The binder covered a largely nonpolar patch on a ferredoxin from a Candidatus Woesearchaeota archaeon. Helices of the target supplied alanine, threonine, isoleucine and valine side chains, while neighbouring loops offered a proline and exposed backbone, with a few charged residues nearby.

Target sequence: MAKKYKIVYNRTDCIGAGACATIYSQRWVMNSSDDRADLVGGKKVGSDPETWEVEFTEEELQSFLESAKVCPVEVIHIYELETGKKVC

Starting minibinder, 74 residues: SLNERVREAKLMLMEIVSIGKFLAREYRHDKYAMRFVRNRIRMVERELRNASPELAQIYRSMIKQLKYFLRQLN

Predicted complex (target, then binder):
């Protein structure tokens, strides 16, 4: 059974630094309308704050982790699905 | 090479967050820490003027990161 993870992304508090999209452009795309990042394949799970989630497998973990670490406002979080363990 | 410079610039994006968090936590309101960050912004702005499109994108992200941390220091 491959390990699965989840992004929890608070889009409301994104400041548009764009570093996540620079690191992992396949999954993070800057929205020119409001200068915030969009999560490719994400599902909106809340509106206040606007919260987006996506599940992914271990093969994307390093790239997603690096993209989260470059966010100065720390709005990108990663959890291991089976355990609920916070990875970052 | 261009590829090496791009890789190094991407690593600096992570370093800026690490250093910025440290400064904002330990040196809030410190005028020398704020000057250090402002000087780094000016240096990156200078490099941006002649940067390739790929490097320019990274440098613009660096400037945005640094400006955020300058605000946190103030």
């Amino acid at each position: 059974m491959a390990k699965k993870y989840k992004i929890v992304y608070n889009r409301t508090d994104c400041i548009g630094a764009g570093a996540c999209a620079t690191i992992y452009s396949q999954r993070w795309v800057m929205n020119s309308s409001d200068d915030r990042a969009d999560l490719v394949g994400g599902k909106k799970v809340g509106s206040d704050p606007e919260t987006w989630e996506v599940e992914f497998t271990e093969e994307e973990l390093q790239s997603f982790l690096e993209s989260a670490k470059v966010c100065p406002v720390e709005v990108i979080h990663i959890y291991e699905l089976e355990t609920g363990k916070k990875v970052c | 090479s261009l590829n090496e410079r791009v890789r190094e610039a991407k690593l600096m994006l992570m370093e800026i967050v690490s250093i910025g968090k440290f400064l904002a936590r330990e040196y809030r309101h410190d005028k020398y820490a704020m000057r250090f960050v402002r000087n780094r912004i000016r240096m990156v702005e200078r490099e941006l003027r002649n940067a390739s499109p790929e490097l320019a994108q990274i440098y613009r992200s660096m400037i945005k990161q640094l400006k955020y941390f300058l605000r946190q220091l103030n």

The binder's first helix lay against target Ala19, Thr22, Ile23, Val70, Pro72 and Glu74. Its third helix ran across target Thr22 and the loops around Ala17 and Pro72. All structures and outcomes described here were computed, and none was tested experimentally. Each step mutated the parent sequence, meaning the best binder design up to that point.

The first step put tryptophan in place of Lys10, methionine in place of Gln57 and arginine in place of Lys64. On the target, Lys10 had touched Ile23, Gln57 had grazed Thr22, and Lys64 had met Ala17, the Gly16 backbone and, through a salt bridge, Asp35. The mutations were predicted to impair binding severely. No reliable complex emerged, and the loss could not be assigned to any one of them.

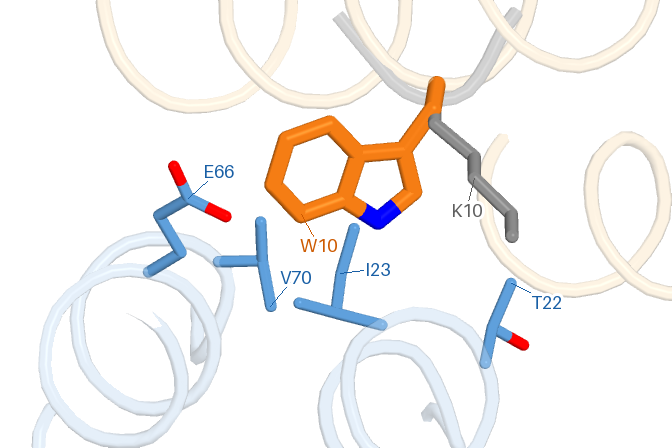
Tryptophan in place of Lys10, overlaid on the parent pose near target Ile23 and Glu66, with the old side chain gray, the new one orange and target residues blue. Throughout, dashed lines are the polar contacts of just the one model drawn; a bond that most other predictions lack is treated as absent in the text.

Next came isoleucine in place of Val6, a first-helix residue with no lasting target contact. Predicted binding was essentially unchanged. Isoleucine also stayed clear of the target, which probably explained the indifference.

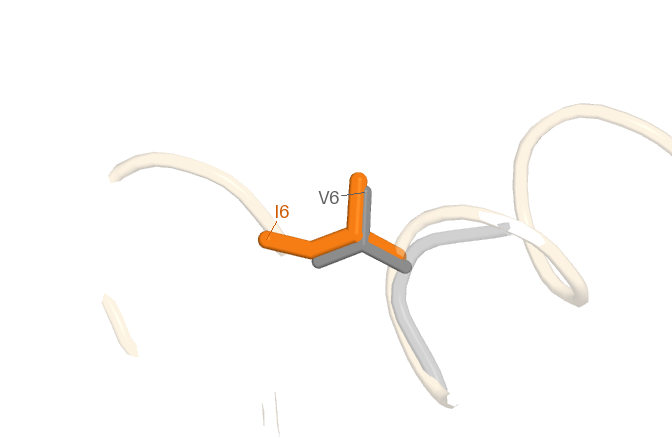
Isoleucine in place of Val6, with no target residue near enough to draw.

The third helix then received histidine in place of Ile58, valine in place of Ser61 and lysine in place of Phe69. Ile58 had rested on target Thr22 and Phe69 on target Pro72, while Ser61 had touched target Ala19 and hydrogen-bonded to the Ala17 backbone. This variant was predicted to bind far more weakly. It could not be placed with confidence, perhaps because two nonpolar contact residues had become polar.

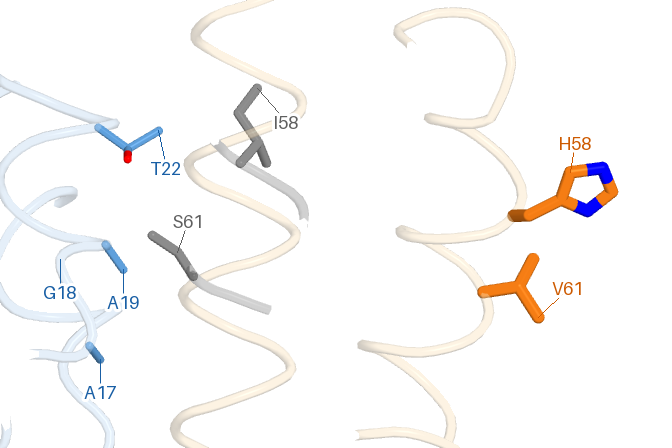
Valine in place of Ser61 and histidine in place of Ile58, overlaid on the parent pose near target Ala17, Ala19 and Thr22.

Phenylalanine in place of Gln57, which had only brushed target Thr22, left predicted binding about the same. The ring made fuller contact with Thr22, apparently too peripheral a gain to matter, and was not retained.

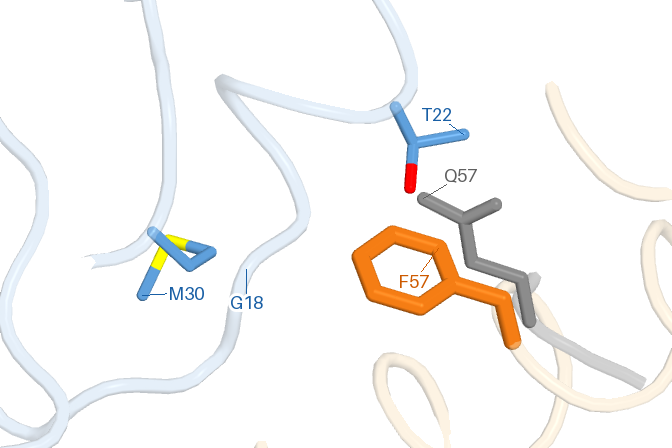
Phenylalanine in place of Gln57, near target Gly18, Thr22 and Met30.

The next step combined lysine in place of Val17, glutamine in place of Lys21 and leucine in place of Ile58. On the target, Val17 had covered Val70 and Pro72, Lys21 had paired with Glu74, and Ile58 had touched Thr22. The combination was predicted to weaken binding. Lys17 took over the Glu74 salt bridge and bonded to the target backbone, Gln21 hydrogen-bonded to Glu74, and Leu58 still met Thr22. However, binder Leu13 lost target Thr22 and Ile23, suggesting that the new polar contacts did not repay the lost packing.

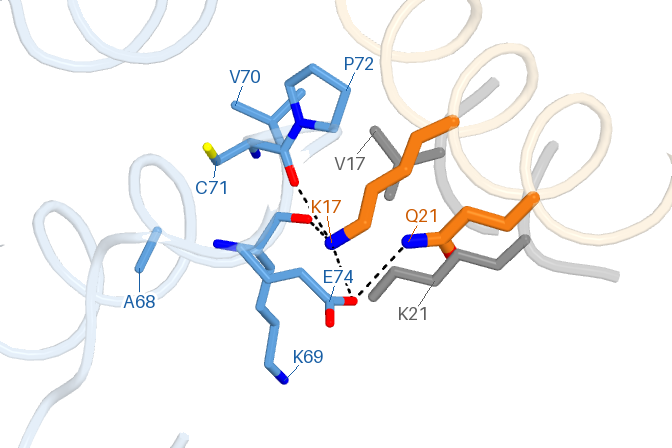
Lysine in place of Val17 and glutamine in place of Lys21, near target Lys69, Val70, Pro72 and Glu74.

Tyrosine was tried in place of Ser61, the partner of target Ala19 and the Ala17 backbone. Much weaker binding was predicted. The ring lay on target Ala17 and Gly18 without the hydrogen bond, and binder Lys10 and Leu13 both lost target Ile23. Its bulk probably shifted the binder on this shallow surface.

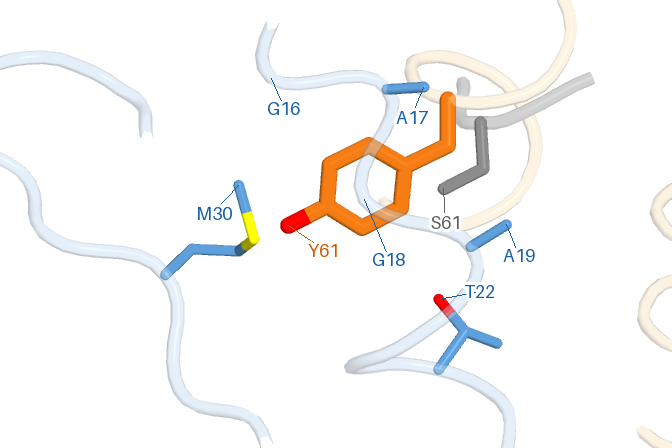
Tyrosine in place of Ser61, near target Ala17, Gly18 and Ala19.

Alanine in place of Gln65 shortened a third-helix side chain that had touched target Pro72 and hydrogen-bonded to the Val70 backbone. The mutation was predicted to improve binding and entered the parent sequence. Alanine kept the Pro72 contact, binder Met14 reached target Ile23, and binder Lys21 gained hydrogen bonds to the backbone of target Lys69 and Cys71. Removing a long polar group may have let the helices settle more favorably.

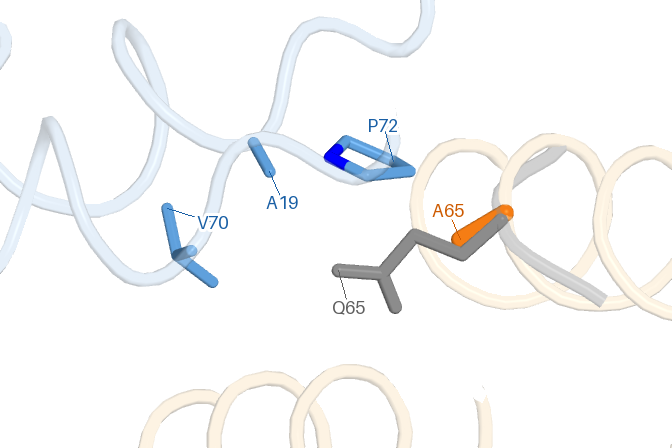
Alanine in place of Gln65, near target Ala19, Val70 and Pro72.

The following step put valine in place of Ser61, valine in place of Ala65 and histidine in place of Tyr68. On the target, Ser61 had hydrogen-bonded to Thr22 and the Ala17 backbone, Ala65 had touched Pro72, and Tyr68 had spanned Ile15, Pro72 and Val73. The variant was predicted to bind more tightly and became the parent sequence. Val61 sat on target Gly18 and Ala19, Val65 met Pro72, and His68 kept only Ile15. Compact nonpolar groups plausibly suited this surface, although no mutation could be credited separately. Valine at 61 had also been in the earlier, unfavorable set, so its context evidently mattered.

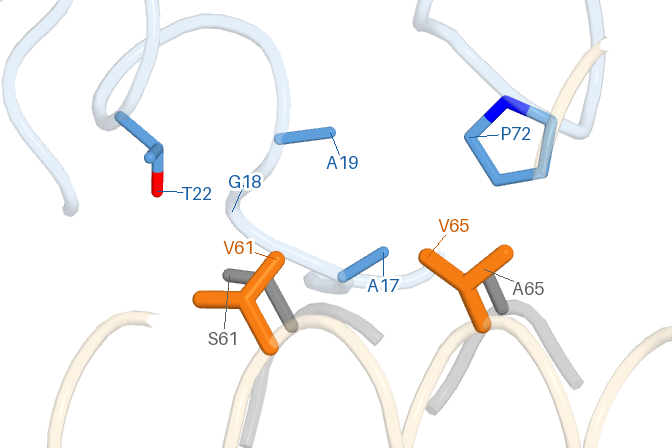
Valines in place of Ser61 and Ala65, near target Gly18, Ala19 and Pro72.

Serine in place of Lys10, isoleucine in place of Val61 and tyrosine in place of Phe69 altered the contacts with target Ile23, Gly18 and Ala19, and Pro72, respectively. Together they were predicted to weaken binding greatly, and no dependable pose was found. Crowding at position 61 was one possible cause.

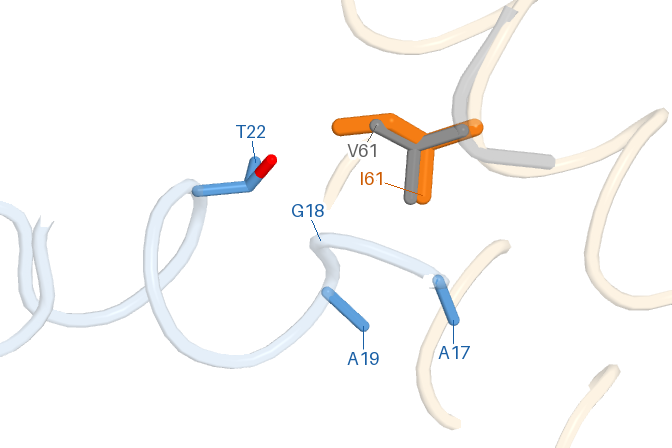
Isoleucine in place of Val61, near target Gly18, Ala19 and Thr22.

Another step introduced valine in place of Leu13, serine in place of Val61 and isoleucine in place of Phe69. On the target, Leu13 had lain against Ala19 and Thr22, Val61 against Gly18 and Ala19, and Phe69 against Pro72. Binding was predicted to be heavily impaired. Ser61 regained its bond to the target Ala17 backbone, but Val13 scarcely reached Ala19 and Ile69 had no stable contact. The smaller side chains probably gave up too much nonpolar packing.

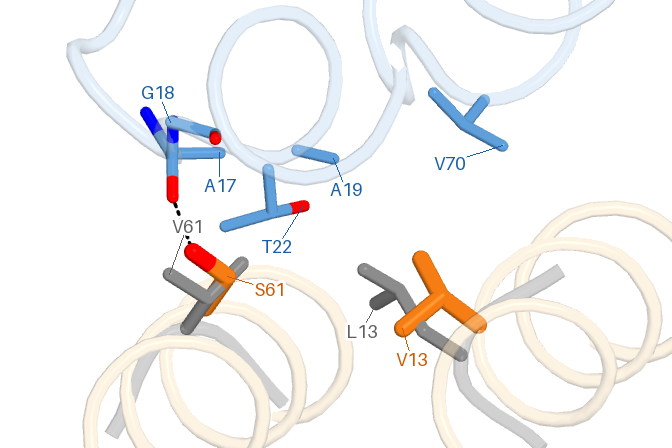
Serine in place of Val61 and valine in place of Leu13, near target Ala17, Ala19 and Thr22.

Methionine in place of Leu13, the first-helix residue over target Ala19 and Thr22, was predicted to weaken binding. It kept both contacts and added target Ile23, so the contacts did not explain the result.

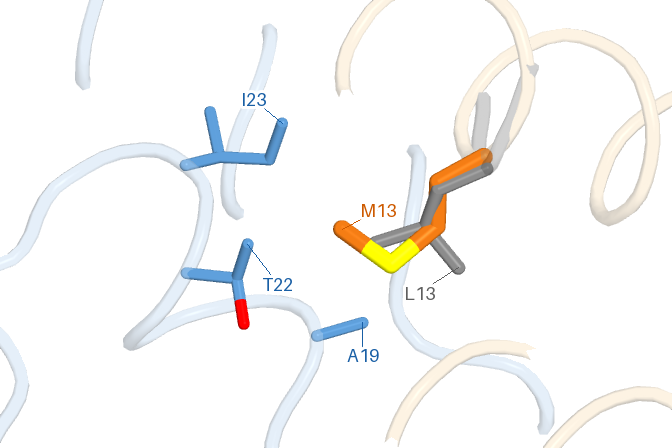
Methionine in place of Leu13, near target Ala19, Thr22 and Ile23.

Leucine in place of Lys10, histidine in place of Lys64 and glutamine in place of Phe69 followed. The original residues had touched target Ile23, Ala17 and Pro72, respectively. The resulting design was predicted to bind much more weakly. Leu10 held its contact and His64 added a bond to the target Gly16 backbone, but Gln69 left Pro72. The lost ring may have been responsible, or the removal of positive charge near an acidic target.

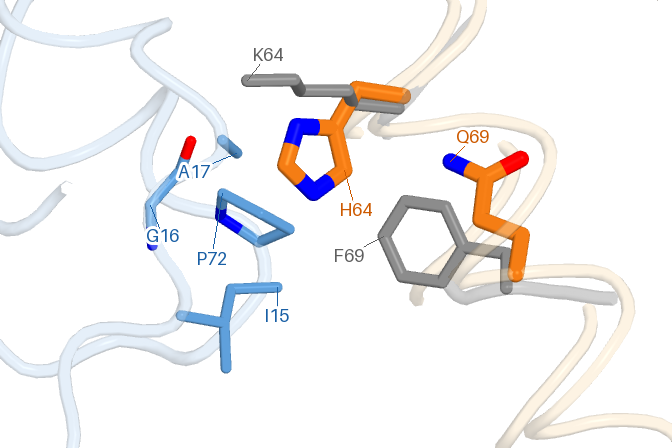
Histidine in place of Lys64 and glutamine in place of Phe69, near target Gly16, Ala17 and Pro72.

Tryptophan in place of Val17 enlarged a first-helix residue that had rested on target Val70. This was predicted to impair binding sharply. No credible arrangement of the complex remained, most likely because the indole ring did not fit.

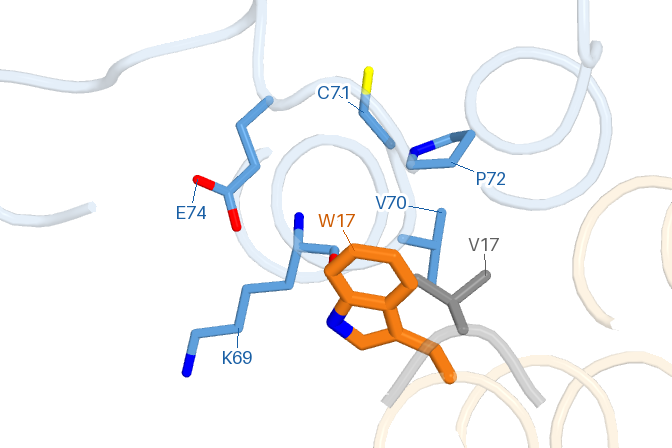
Tryptophan in place of Val17, near target Lys69, Val70 and Pro72.

With lysine in place of Met14, which had touched target Ile23 and Glu66, predicted binding hardly moved. Lysine preserved the Ile23 contact and formed a salt bridge with Glu66, whose benefit may have been offset by the cost of stripping water from the charges. The parent sequence kept methionine.

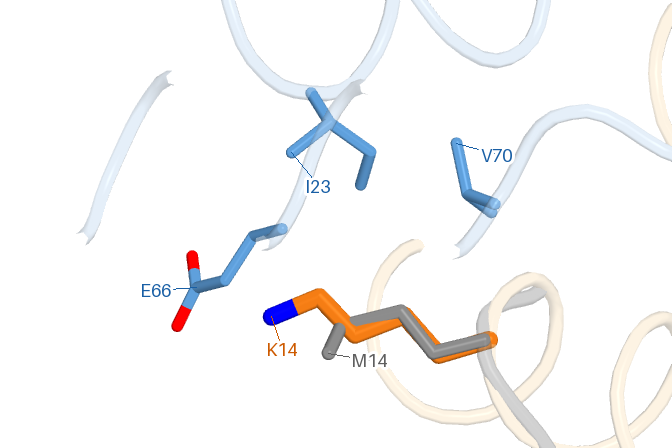
Lysine in place of Met14, near target Ile23, Glu66 and Val70.

Serine was then put in place of Val17, opposite target Val70. The variant was predicted to bind about as well as the parent sequence and was not adopted. Serine still touched Val70 and hydrogen-bonded to its backbone, perhaps compensating for a smaller nonpolar surface.

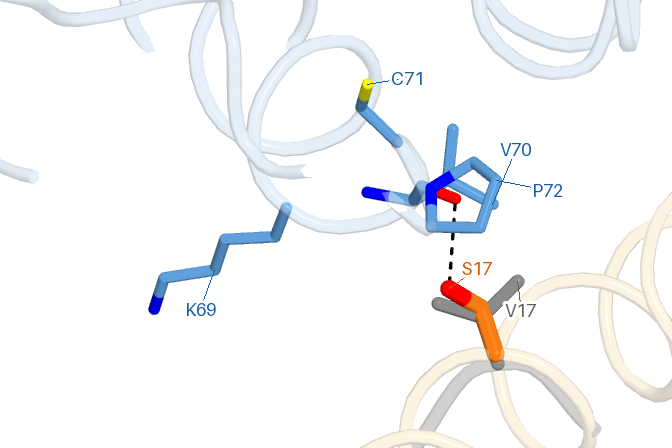
Serine in place of Val17, near target Val70, Cys71 and Pro72.

Alanine in place of Val17 was combined with valine in place of Ile58 and lysine in place of Val61. These positions had covered target Val70, Thr22, and Gly18 with Ala19, respectively. A large weakening of binding was predicted, with the binder's placement left uncertain. A long, charged residue at 61 seemed the likeliest cause, though both shortened side chains could have contributed.

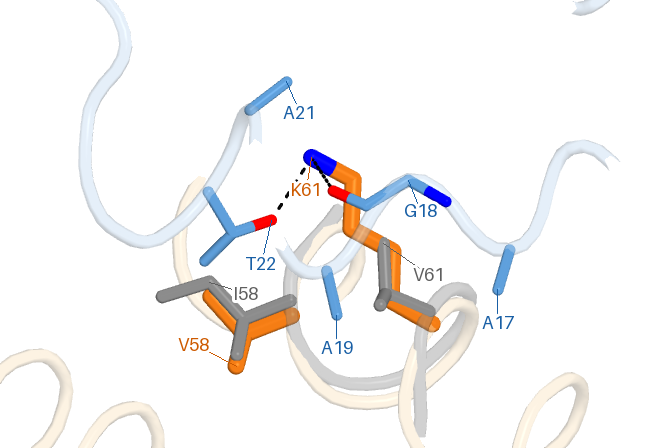
Lysine in place of Val61 and valine in place of Ile58, near target Gly18, Ala19 and Thr22.

Leucine was tested in place of Lys21, which had formed a salt bridge with target Glu74, touched Pro72 and bonded to the backbone of Lys69 and Cys71. There was little change in predicted binding, and lysine stayed. Leucine leaned on target Glu74 while binder Arg25 took up the salt bridge, which probably cushioned the loss.

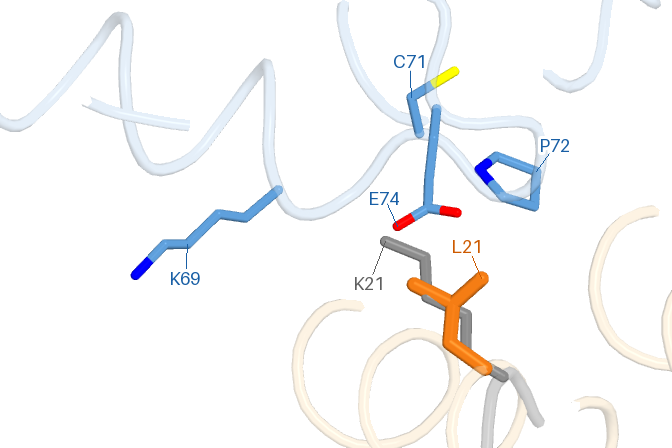
Leucine in place of Lys21, near target Lys69, Cys71 and Glu74.

A further step put lysine in place of Leu13, histidine in place of Lys21 and leucine in place of Val65. On the target, Leu13 had contacted Ala19 and Thr22, Lys21 had engaged Glu74 and the nearby backbone, and Val65 had met Pro72. The set was predicted to impair binding greatly and gave no well-defined complex. Burying a charge at position 13 was a plausible, but not isolated, cause.

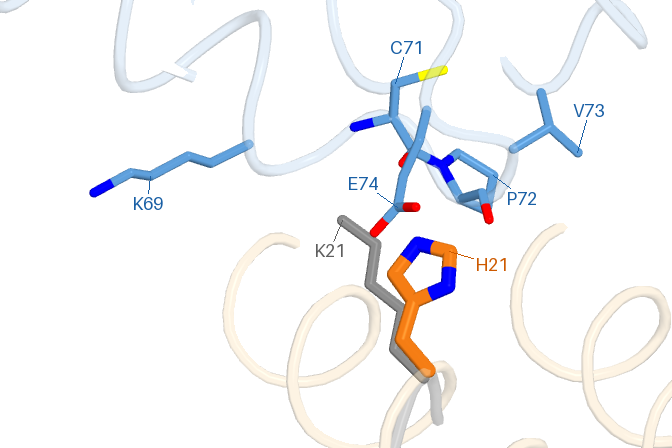
Histidine in place of Lys21, overlaid on the parent pose near target Lys69, Pro72 and Glu74.

With arginine in place of Leu13, over target Ala19 and Thr22, the design was predicted to bind far more weakly. Its position on the target could not be reliably modelled. A large cation was probably ill suited to a small, uncharged patch.

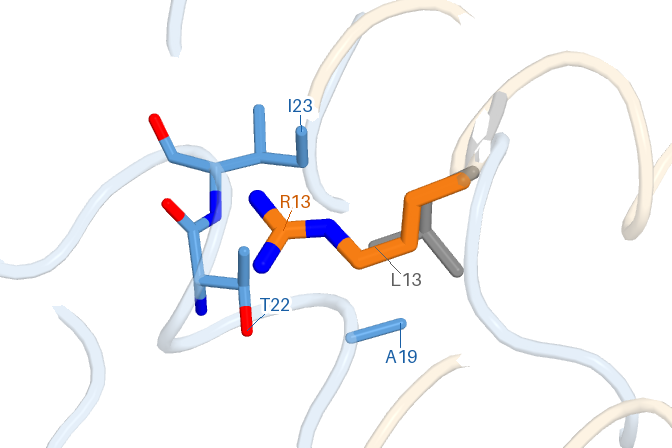
Arginine in place of Leu13, overlaid on the parent pose near target Ala19, Thr22 and Ile23.

The best design overall carried valine in place of Ser61, valine in place of Gln65 and histidine in place of Tyr68. It was predicted to bind far more tightly than the starting design, with a confidently modelled interface.

Final sequence: SLNERVREAKLMLMEIVSIGKFLAREYRHDKYAMRFVRNRIRMVERELRNASPELAQIYRVMIKVLKHFLRQLN

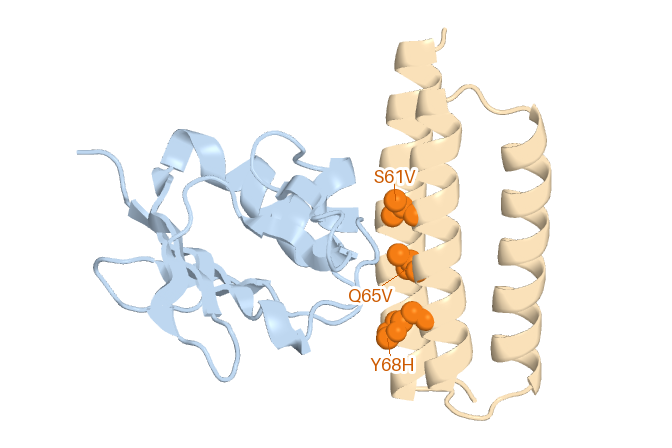
The whole final complex, with the target pale blue, the binder pale orange and side chains that differ from the start as orange spheres.

Taken together, the predictions favored a closely fitted nonpolar centre: binder Leu13 on target Ala19 and Thr22, valine at 61 over Gly18 and Ala19, and alanine or valine at 65 against Pro72. Position 17, facing target Val70, accepted valine or serine. Binder Ile58 on target Thr22, His68 on Ile15 and Phe69 on Pro72 extended the interface, as did the binder's Lys10 and Lys64, although these positions were only changed in combinations. Binder positions 14 and 21, near the target's glutamates, each tolerated a charged or a nonpolar residue. The predictions disfavored bulky rings at 17 and 61, every replacement tried for Leu13, and every combination that removed Phe69. On this surface they generally rewarded side chains of suitable size over additional hydrogen bonds or salt bridges.